# An antibody Fv against a GNAT family N-acetyltransferase

The target was a GNAT family N-acetyltransferase from Lactobacillaceae: MICSVIIKNNKLAFQEYKTMSQKLSFQKASENDLEQIVSMYRISFKKLYDRYHDEKTSPYKEPAEVIQRKIRQNSSFFFFITEDRVRVGLIRVMLDPKQPNAKISPLLVLPSFQGQKIAQHALAAIENLFPDIKTWYVDTIKQEDKLVHLYLKCGYKIIEDKNQNIQPGMDLVFFSKES

The starting Fv, with heavy (HC) and light (LC) chains each numbered sequentially, was: VH: QVQLQQSGAELVKPGASVKLSCKASGYTFTDYNIYWVKQRPGQGLEWIGEIDPDEGDTNFNEKFKSKATLTVDKSSSTAYMQLSSLTSEDSAVYYCTRFGFRAYWGQGTLVTVSA VL: DIQMTQSPASLSVSVGETVTITCRASENIFNLLAWYQQKQGKSPQLLVYAEGRLADGVPSRFSGSGSGTQYSLKINSLQSEDFGSYYCQHYVFDTVTFGGGTKLEIK

The predicted pose of the binder on its target:
């Protein structure tokens, strides 16, 4: 089952999400996209890095070679979120090798494309690329109310008593969603 | 087909308040934030703030945080901006806009503050 | 907050000339910069958006370029309908900032 999900999803070039006014699709990234992915990490996590100065867990300074290894992993898929052929964001899906579970890490939308519900719609649409996944996981910073609200609105539920203190004023909160 | 239709010109007294409207059509109103922009005569564009019409969350330019209040009515697809404690500095054209690949702007509402 | 310095404040030019307008940001804005045109008495209209892409229906004589802290709008072979005001705009880190504007006048 997990192997068939990986093979099926590795062959998908695009999955669309549509409203009256918005059409999103996913474009699977490859190693050729490394520079752009690194740039998106730097742009999108700078604000959170500047706010928390998290040297331990922040994606902001993640080395390019680490990101490259994540692109190469068989159970790890980066997708550009596209609108009108513009790469407006990035979503990474990490498949559990033994269970029908997936984790999203990271999900980002470039700052100039925020305020258009792109992240919300991408979270709804990504499940269609992975129809055999039964449980989805994410985590975010507990103190970032907008991010917490995003996942709650998308049907994710907080995993009680799993919060992880990273440093004073910064805790991770963990979510799950059953399909 | 996307339209942002703004309310008509306002002539108001110093110290009063005014509420401007921006009616959206031709798209899913709750999918896009509504932004408000000020332009004084012969001057540049100044961002006031934005509102998420789905959740009602707002984000303001600090300069306008005490001046402007942003609201929406989802049932009529209409965004509102109330400007309070008006002075001559508030005389301007006010635009609502939806940024994006195909940015859409309202036609603007002239507010004139006159004693 | 990020400061945007747009120059020149005004230009007097003739039809057929090439014009360059610049915006400097106080820090790296990662190509997340847009250009708007505003004709007198009209609402602003999008010309160029993130990564230097032209908005739909914008003539190819317009081009945006730049990286890091410095960005330019170039208008090749200026046409009579191009006169008006031009603004750069960024939207990074939950803040929208416009440049001071460039008024493009017929000589």
């Amino acid at each position: 089952m997990i192997c068939s999900v990986i093979i099926k999803n590795n062959k998908l070039a695009f999955q669309e999400y549509k409203t009256m006014s918005q059409k999103l699709s996913f474009q699977k990234a490859s190693e050729n996209d490394l520079e752009q992915i690194v740039s998106m990490y730097r742009i999108s996590f700078k604000k959170l890095y500047d706010r928390y100065h998290d040297e331990k867990t922040s994606p902001y300074k993640e080395p390019a070679e680490v990101i490259q290894r994540k692109i190469r992993q068989n159970s790890s898929f980066f997708f550009f979120i596209t609108e009108d052929r513009v790469r407006v964001g990035l979503i990474r899906v990490m498949l559990d090798p033994k269970q029908p579970n997936a984790k999203i890490s990271p999900l980002l939308v470039l700052p100039s494309f925020q305020g258009q519900k792109i992240a919300q719609h991408a979270l709804a649409a990504i499940e269609n690329l992975f129809p055999d996944i039964k449980t989805w996981y994410v985590d975010t910073i507990k103190q970032e109310d907008k991010l917490v609200h995003l996942y709650l609105k998308c049907g994710y539920k907080i995993i009680e008593d799993k919060n992880q203190n990273i440093q004073p004023g910064m805790d991770l909160v963990f979510f799950s969603k059953e399909s | 087909q996307v339209q942002l239709q703004q309310s008509g010109a306002e002539l108001v007294k110093p110290g009063a308040s005014v509420k401007l409207s921006c009616k959206a059509s031709g798209y899913t109103f709750t999918d896009y934030n509504i932004y408000w922009v000020k332009q004084r005569p012969g001057q540049g564009l100044e961002w006031i703030g934005e509102i998420d019409p789905d959740e009602g969350d707002t984000n303001f330019n600090e300069k306008f945080k005490s001046k402007a209040t942003l609201t929406v009515d989802k049932s009529s697809s209409t965004a509102y901006m109330q400007l309070s404690s008006l002075t001559s500095e508030d005389s301007a054209v006010y635009y609502c806009t939806r940024f994006g690949f195909r940015a859409y702007w309202g036609q603007g509402t002239l507010v004139t503050v006159s004693a | 907050d990020i400061q945007m310095t747009q120059s020149p404040a005004s230009l007097s030019v003739s039809v057929g000339e090439t014009v360059t307008i610049t915006c400097r940001a106080s820090e790296n804005i990662f190509n997340l910069l847009a250009w708007y045109q505003q004709k007198q008495g009209k609402s602003p209209q999008l010309l160029v958006y993130a990564e230097g892409r032209l908005a739909d229906g914008v003539p190819s004589r317009f081009s945006g370029s730049g990286s890091g802290t410095q960005y330019s709008l170039k208008i090749n072979s200026l046409q009579s309908e191009d006169f008006g005001s031009y603004y750069c705009q960024h939207y990074v880190f939950d803040t929208v900032t416009f440049g001071g504007g460039t008024k493009l006048e017929i000589k």

All structures and effects on binding described here came from computation, not experiment.

## The CDR loops and the target's lysines

The first mutant combined HC N33E, HC F99L and LC R53M, and predicted affinity fell sharply. In the parent, HC Asn33 lay against target Gly115, their backbones hydrogen-bonded; HC Phe99 grazed target Gln116, and LC Arg53 rested on target Val86. The mutant could not be placed reliably on the target, so the cause remained unclear.

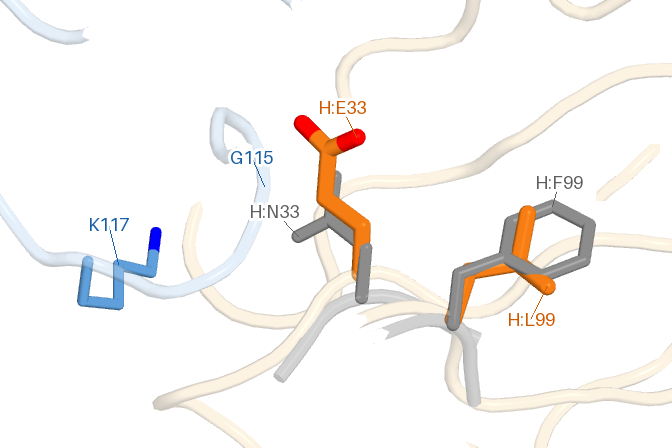
HC N33E and HC F99L near target Gly115 and Lys117, with old side chains gray, new ones orange and target residues blue. Dashes in these pictures mark polar contacts in a single prediction; the text counts only contacts that most of the models share.

LC F30D, in CDR-L1, was predicted to stabilize the complex and gave the new parent. The phenylalanine had packed against target Ile43, whereas the aspartate only brushed target Lys46. HC Tyr32 also lost a hydrogen bond to the backbone of target Ser21. These contacts did not explain the gain, although an acid may have suited a helix carrying lysines.

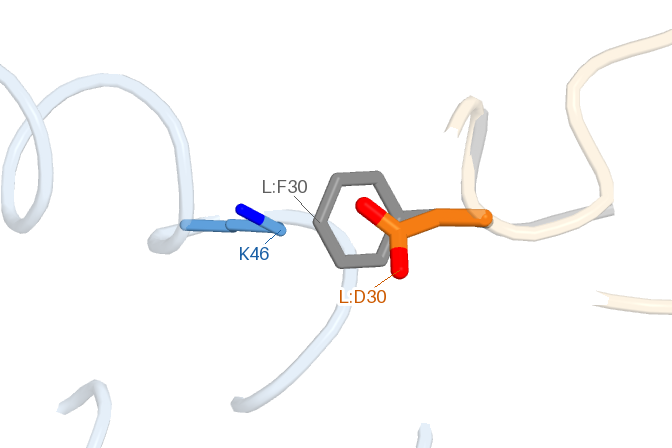
LC F30D near target Lys46, with the old binder superimposed on the new pose.

With HC D52G, HC R98V and LC Y91T together, predicted affinity fell. Glycine gave up the salt bridge from HC Asp52 to target Lys117, and valine lost the slight contact of HC Arg98 with target Ser21. LC Thr91 settled against target Pro111 and Ser112, but the whole Fv shifted, and HC Asp31 left target His121. New salt bridges from HC Asp54 and Asp57 to target lysines apparently did not compensate. The parent was kept.

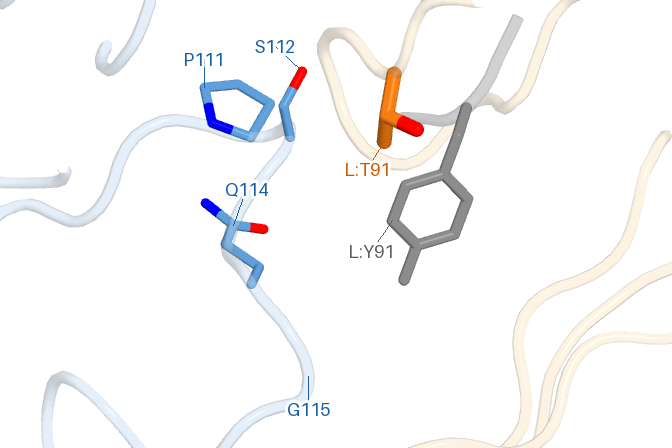
LC Y91T beside target Pro111, Ser112, Gln114 and Gly115.

The combination of HC D54E, LC E51A and LC Y91K raised predicted affinity, and all three changes were carried forward. HC Glu54, like the aspartate, lay against target Lys117 and paired with Lys153. LC position 51 made no lasting contact in either form. In CDR-L3, where tyrosine had only skimmed the target, LC Lys91 packed on target Ser112 and hydrogen-bonded to it through its own backbone. LC Asp30 gained a hydrogen bond to target Ser39, though HC Asp31 lost target His121. Closer seating of the light chain was a plausible explanation, but no change was tested alone.

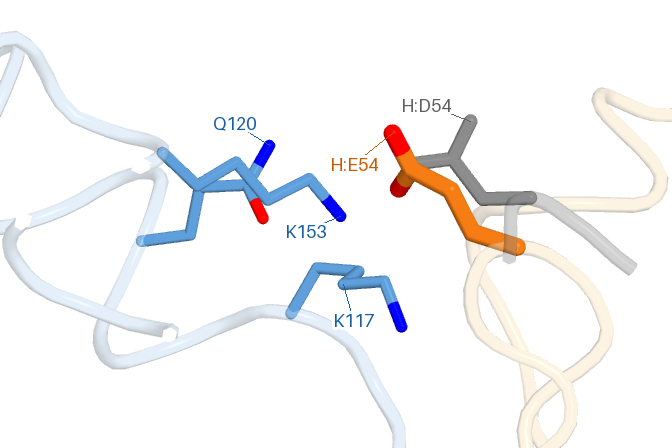
HC D54E beside target Lys117, Gln120 and Lys153.

HC Y32F, HC E54K and LC Y49M were together predicted to destabilize the complex greatly. HC Phe32 kept the tyrosine's contact with target Gln116 and added Ser21. However, HC Lys54 lost the salt bridge to target Lys153 and put a positive charge against Lys117. In the framework, LC Met49 lost the tyrosine's hydrogen bond to target Asp84. Either the charge reversal or the missing hydroxyl could have been costly.

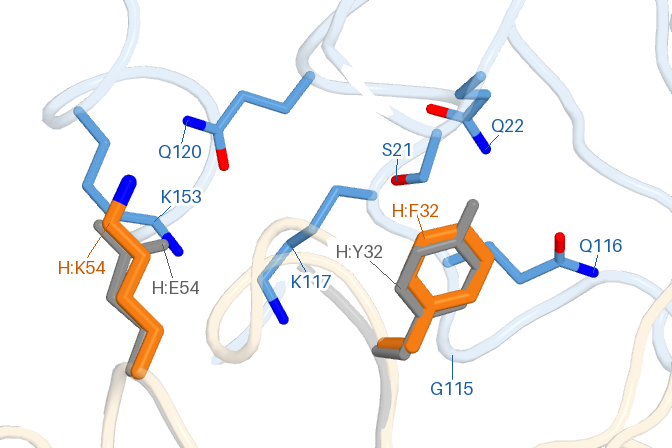
HC Y32F and HC E54K near target Ser21, Gln116, Lys117 and Lys153.

## The nonpolar surfaces and their polar rims

LC L32M left predicted affinity about the same, and leucine was retained. In the parent, this CDR-L1 residue lay across target Ile43 and the stretch from Leu110 to Phe113. Methionine kept Ile43, Pro111 and Ser112 but lost Leu110 and Phe113, while LC Lys91 rearranged its hydrogen bonds. A flexible nonpolar side chain seemed to cover the patch adequately.

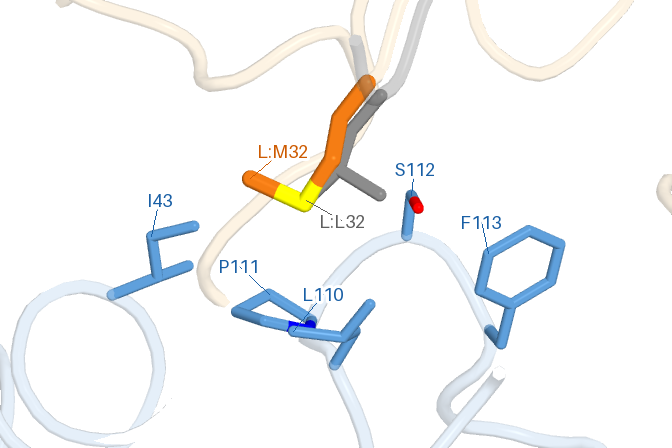
LC L32M against target Ile43, Leu110, Pro111, Ser112 and Phe113.

Nor did HC F101A, in CDR-H3, appreciably alter predicted affinity, so the parent stood. The ring had spread over target Glu83, Asp84, Val86, Val88 and Phe113; alanine reached only Glu83 and Val86. The ring may have contributed less than its footprint suggested, or new hydrogen bonds, including one from HC Asp31 to target His121, may have offset its loss.

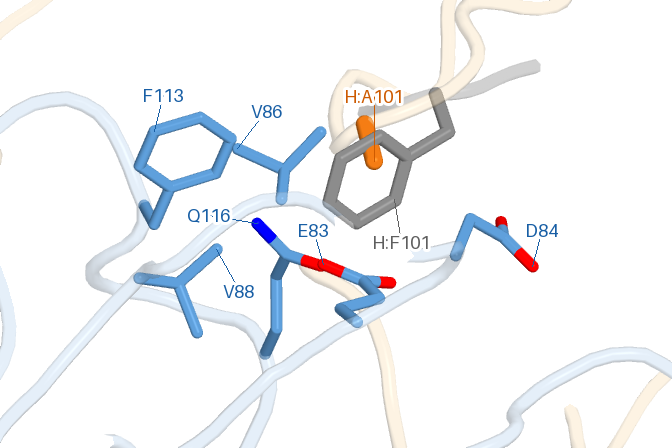
HC F101A near target Glu83, Asp84, Val86, Val88 and Phe113.

A mutant carrying HC N33H, LC N28I and LC D30N had lower predicted affinity. HC His33 preserved the backbone hydrogen bond with target Gly115, and LC Ile28 lost only a marginal contact with target Ile43. LC Asn30 still touched Ile43 but lacked the aspartate's charge and its hydrogen bond to target Ser39. The salt bridge from HC Asp52 to target Lys117 also disappeared. Polar losses on both chains could have accounted for the decline.

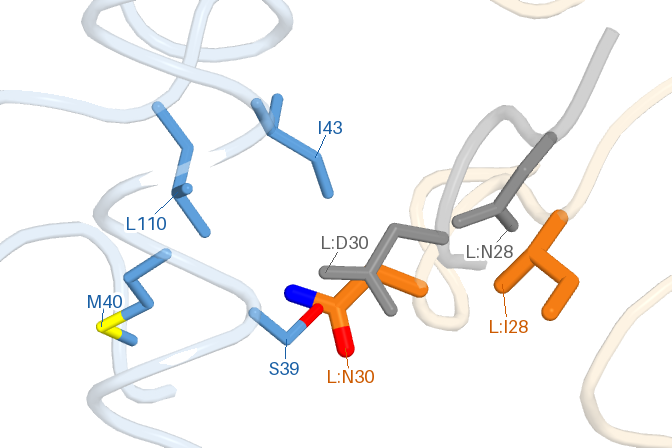
LC D30N and LC N28I near target Ser39, Met40, Ile43 and Leu110.

LC L32F was predicted to leave the stability of the complex essentially unchanged and was not adopted. The ring retained the leucine's target contacts except Pro111. Elsewhere, HC Asp31 regained target His121, while LC Asp30 lost its bond to target Ser39. Together with the methionine result, this suggested that the patch accepted nonpolar side chains of varied shape.

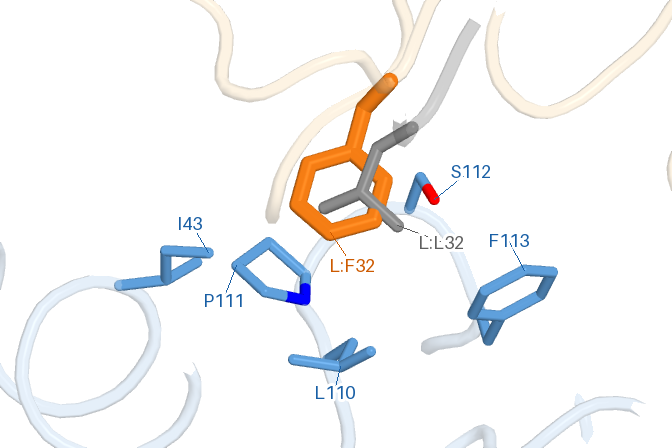
LC L32F against target Ile43 and Leu110 through Phe113.

## The surface around target Lys117 and Lys146

Predicted affinity dropped when HC D52Q, HC E54D and LC D94E were combined. Neutral HC Gln52 made only glancing contact with target Lys117, where the aspartate had formed a salt bridge. HC Asp54 paired with both target Lys117 and Lys153, and LC Glu94 kept the bridge to target Lys47 while adding Lys146. Extra ion pairs thus did not guarantee a gain. Both mutants that removed the acid at HC position 52 fared worse, though each carried other changes.

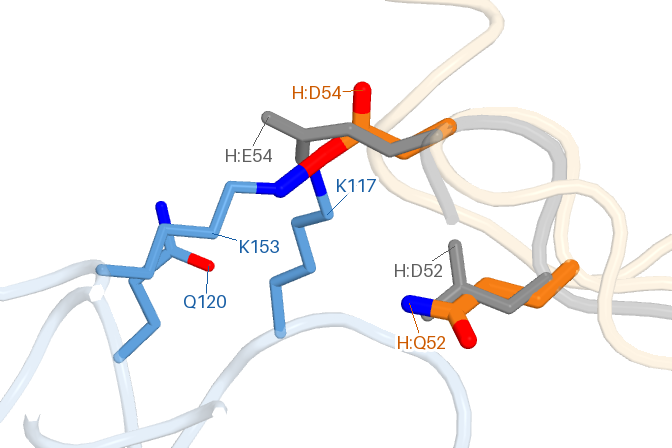
HC E54D and HC D52Q near target Lys117, Gln120 and Lys153.

Introducing HC N33Y, HC D57W and LC A55V was predicted to stabilize the complex, and this mutant became the parent. HC Tyr33 kept the asparagine's packing and backbone hydrogen bond with target Gly115, and LC position 55 stayed clear of the target. In CDR-H2, HC Asp57 had touched target Lys146, whereas tryptophan covered both Lys146 and His149. An indole can lie along a lysine's hydrocarbon stem and against a histidine ring, making this a likely, though unisolated, source of the gain.

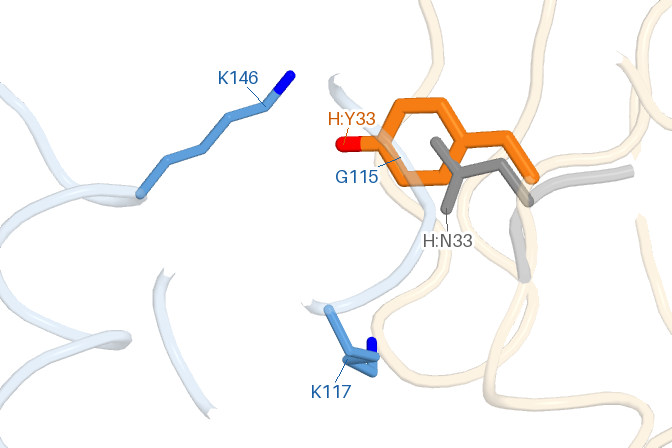
HC N33Y near target Gly115, Lys117 and Lys146.

## The CDR-H1 and CDR-H3 contacts

HC D31G, HC Y35L and HC R102S together brought a steep fall in predicted affinity. HC Asp31 had packed against target Lys117, which glycine only grazed, and HC Leu35 lost the tyrosine's light contact with target Gln114. Serine abolished the salt bridge between HC Arg102 and target Asp84. New packing of HC Phe99 on target Ser112 and Phe113 apparently could not repay these losses.

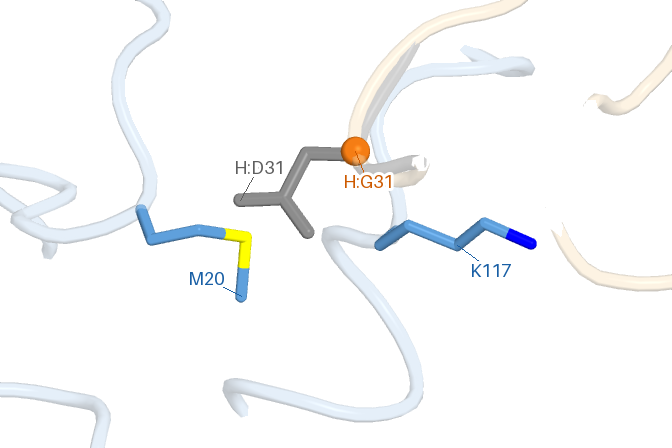
HC D31G near target Met20 and Lys117, with the old binder overlaid on the new pose.

HC F99G alone was predicted to destabilize the complex. Neither residue contacted the target consistently, and the only contact lost was between LC Val92 and target Ile43. The effect was probably indirect: the ring may have supported CDR-H3, which glycine would leave more flexible.

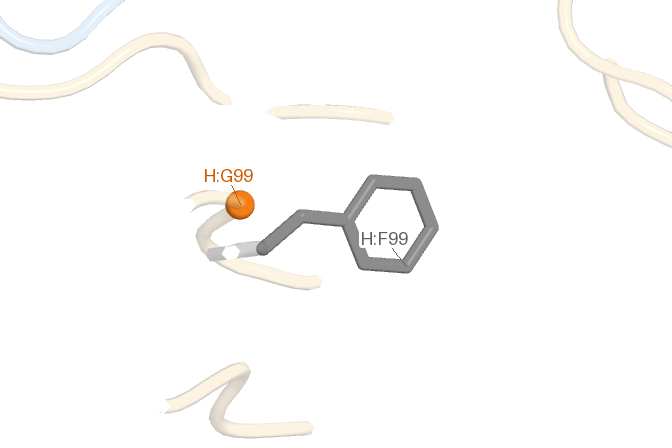
HC F99G, with no target residue near enough to be shown.

With HC F101E, predicted affinity declined. Glutamate gave up the ring's packing and placed a negative charge beside target Glu83 and Asp84, and the neighboring HC Arg102 lost its salt bridge to Asp84. Because alanine had been tolerated here in an earlier parent, repulsion was a likelier cause than loss of the ring.

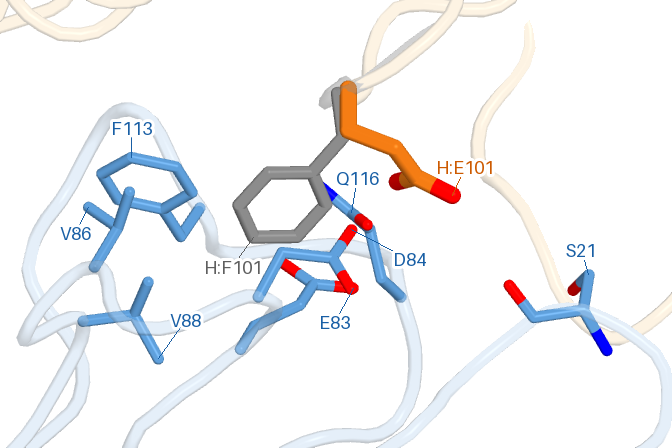
HC F101E beside target Glu83, Asp84, Val86, Val88 and Phe113.

The CDR-H1 changes HC T30S, HC D31L and HC Y33V lowered predicted affinity severely. In the parent, the backbone of HC Thr30 hydrogen-bonded to target Lys117, HC Asp31 packed on that lysine, and HC Tyr33 held target Gly115. No dependable binding arrangement emerged for the mutant. The loop may have lost its shape, but the effect could not be traced to one change.

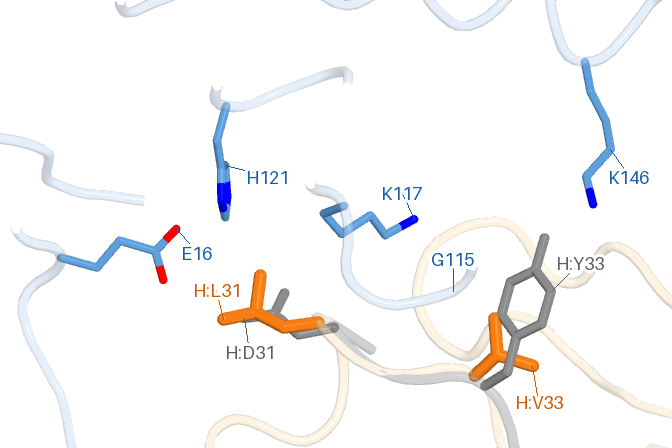
HC D31L and HC Y33V near target Gly115, Lys117 and His121.

## What the target wanted from a binder

The best design carried HC N33Y, D54E and D57W with LC F30D, E51A, A55V and Y91K. Its interface was modelled with confidence, and its predicted affinity was far above that of the starting Fv.

Its sequence was: VH: QVQLQQSGAELVKPGASVKLSCKASGYTFTDYYIYWVKQRPGQGLEWIGEIDPEEGWTNFNEKFKSKATLTVDKSSSTAYMQLSSLTSEDSAVYYCTRFGFRAYWGQGTLVTVSA VL: DIQMTQSPASLSVSVGETVTITCRASENIDNLLAWYQQKQGKSPQLLVYAAGRLVDGVPSRFSGSGSGTQYSLKINSLQSEDFGSYYCQHKVFDTVTFGGGTKLEIK

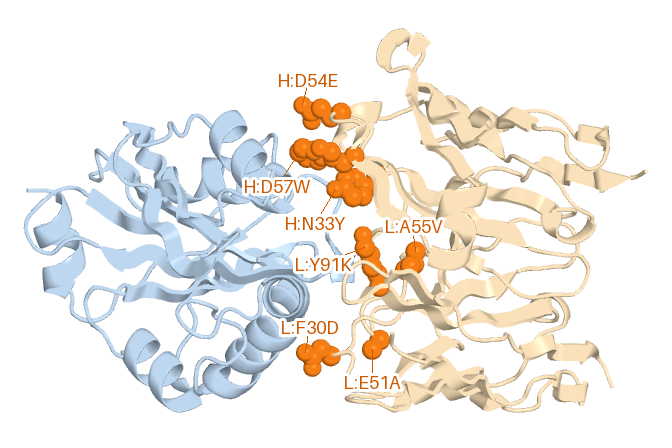
The final complex, with the target pale blue, the binder pale orange and side chains that differ from the start as orange spheres.

The predictions favored acids at HC positions 54 and 55, and probably 52, facing target Lys117 and Lys153, with tryptophan at HC 57 over target Lys146 and His149. CDR-H1 held the target's Gly115 to Lys117 loop partly through its backbone, with tyrosine at HC 33 in the best design. On the light chain, the predictions favored Asp30 near target Ser39, a nonpolar residue at 32, Lys91 against target Ser112, and an acid at 94 for target Lys47.

Near target Glu83 and Asp84, they favored keeping HC Arg102 and an uncharged residue at HC 101. They argued against an acid at HC 101 and glycine at HC 99 and, less certainly because these changes came in groups, against lysine at HC 54 or the loss of HC Asp31 or LC Tyr49.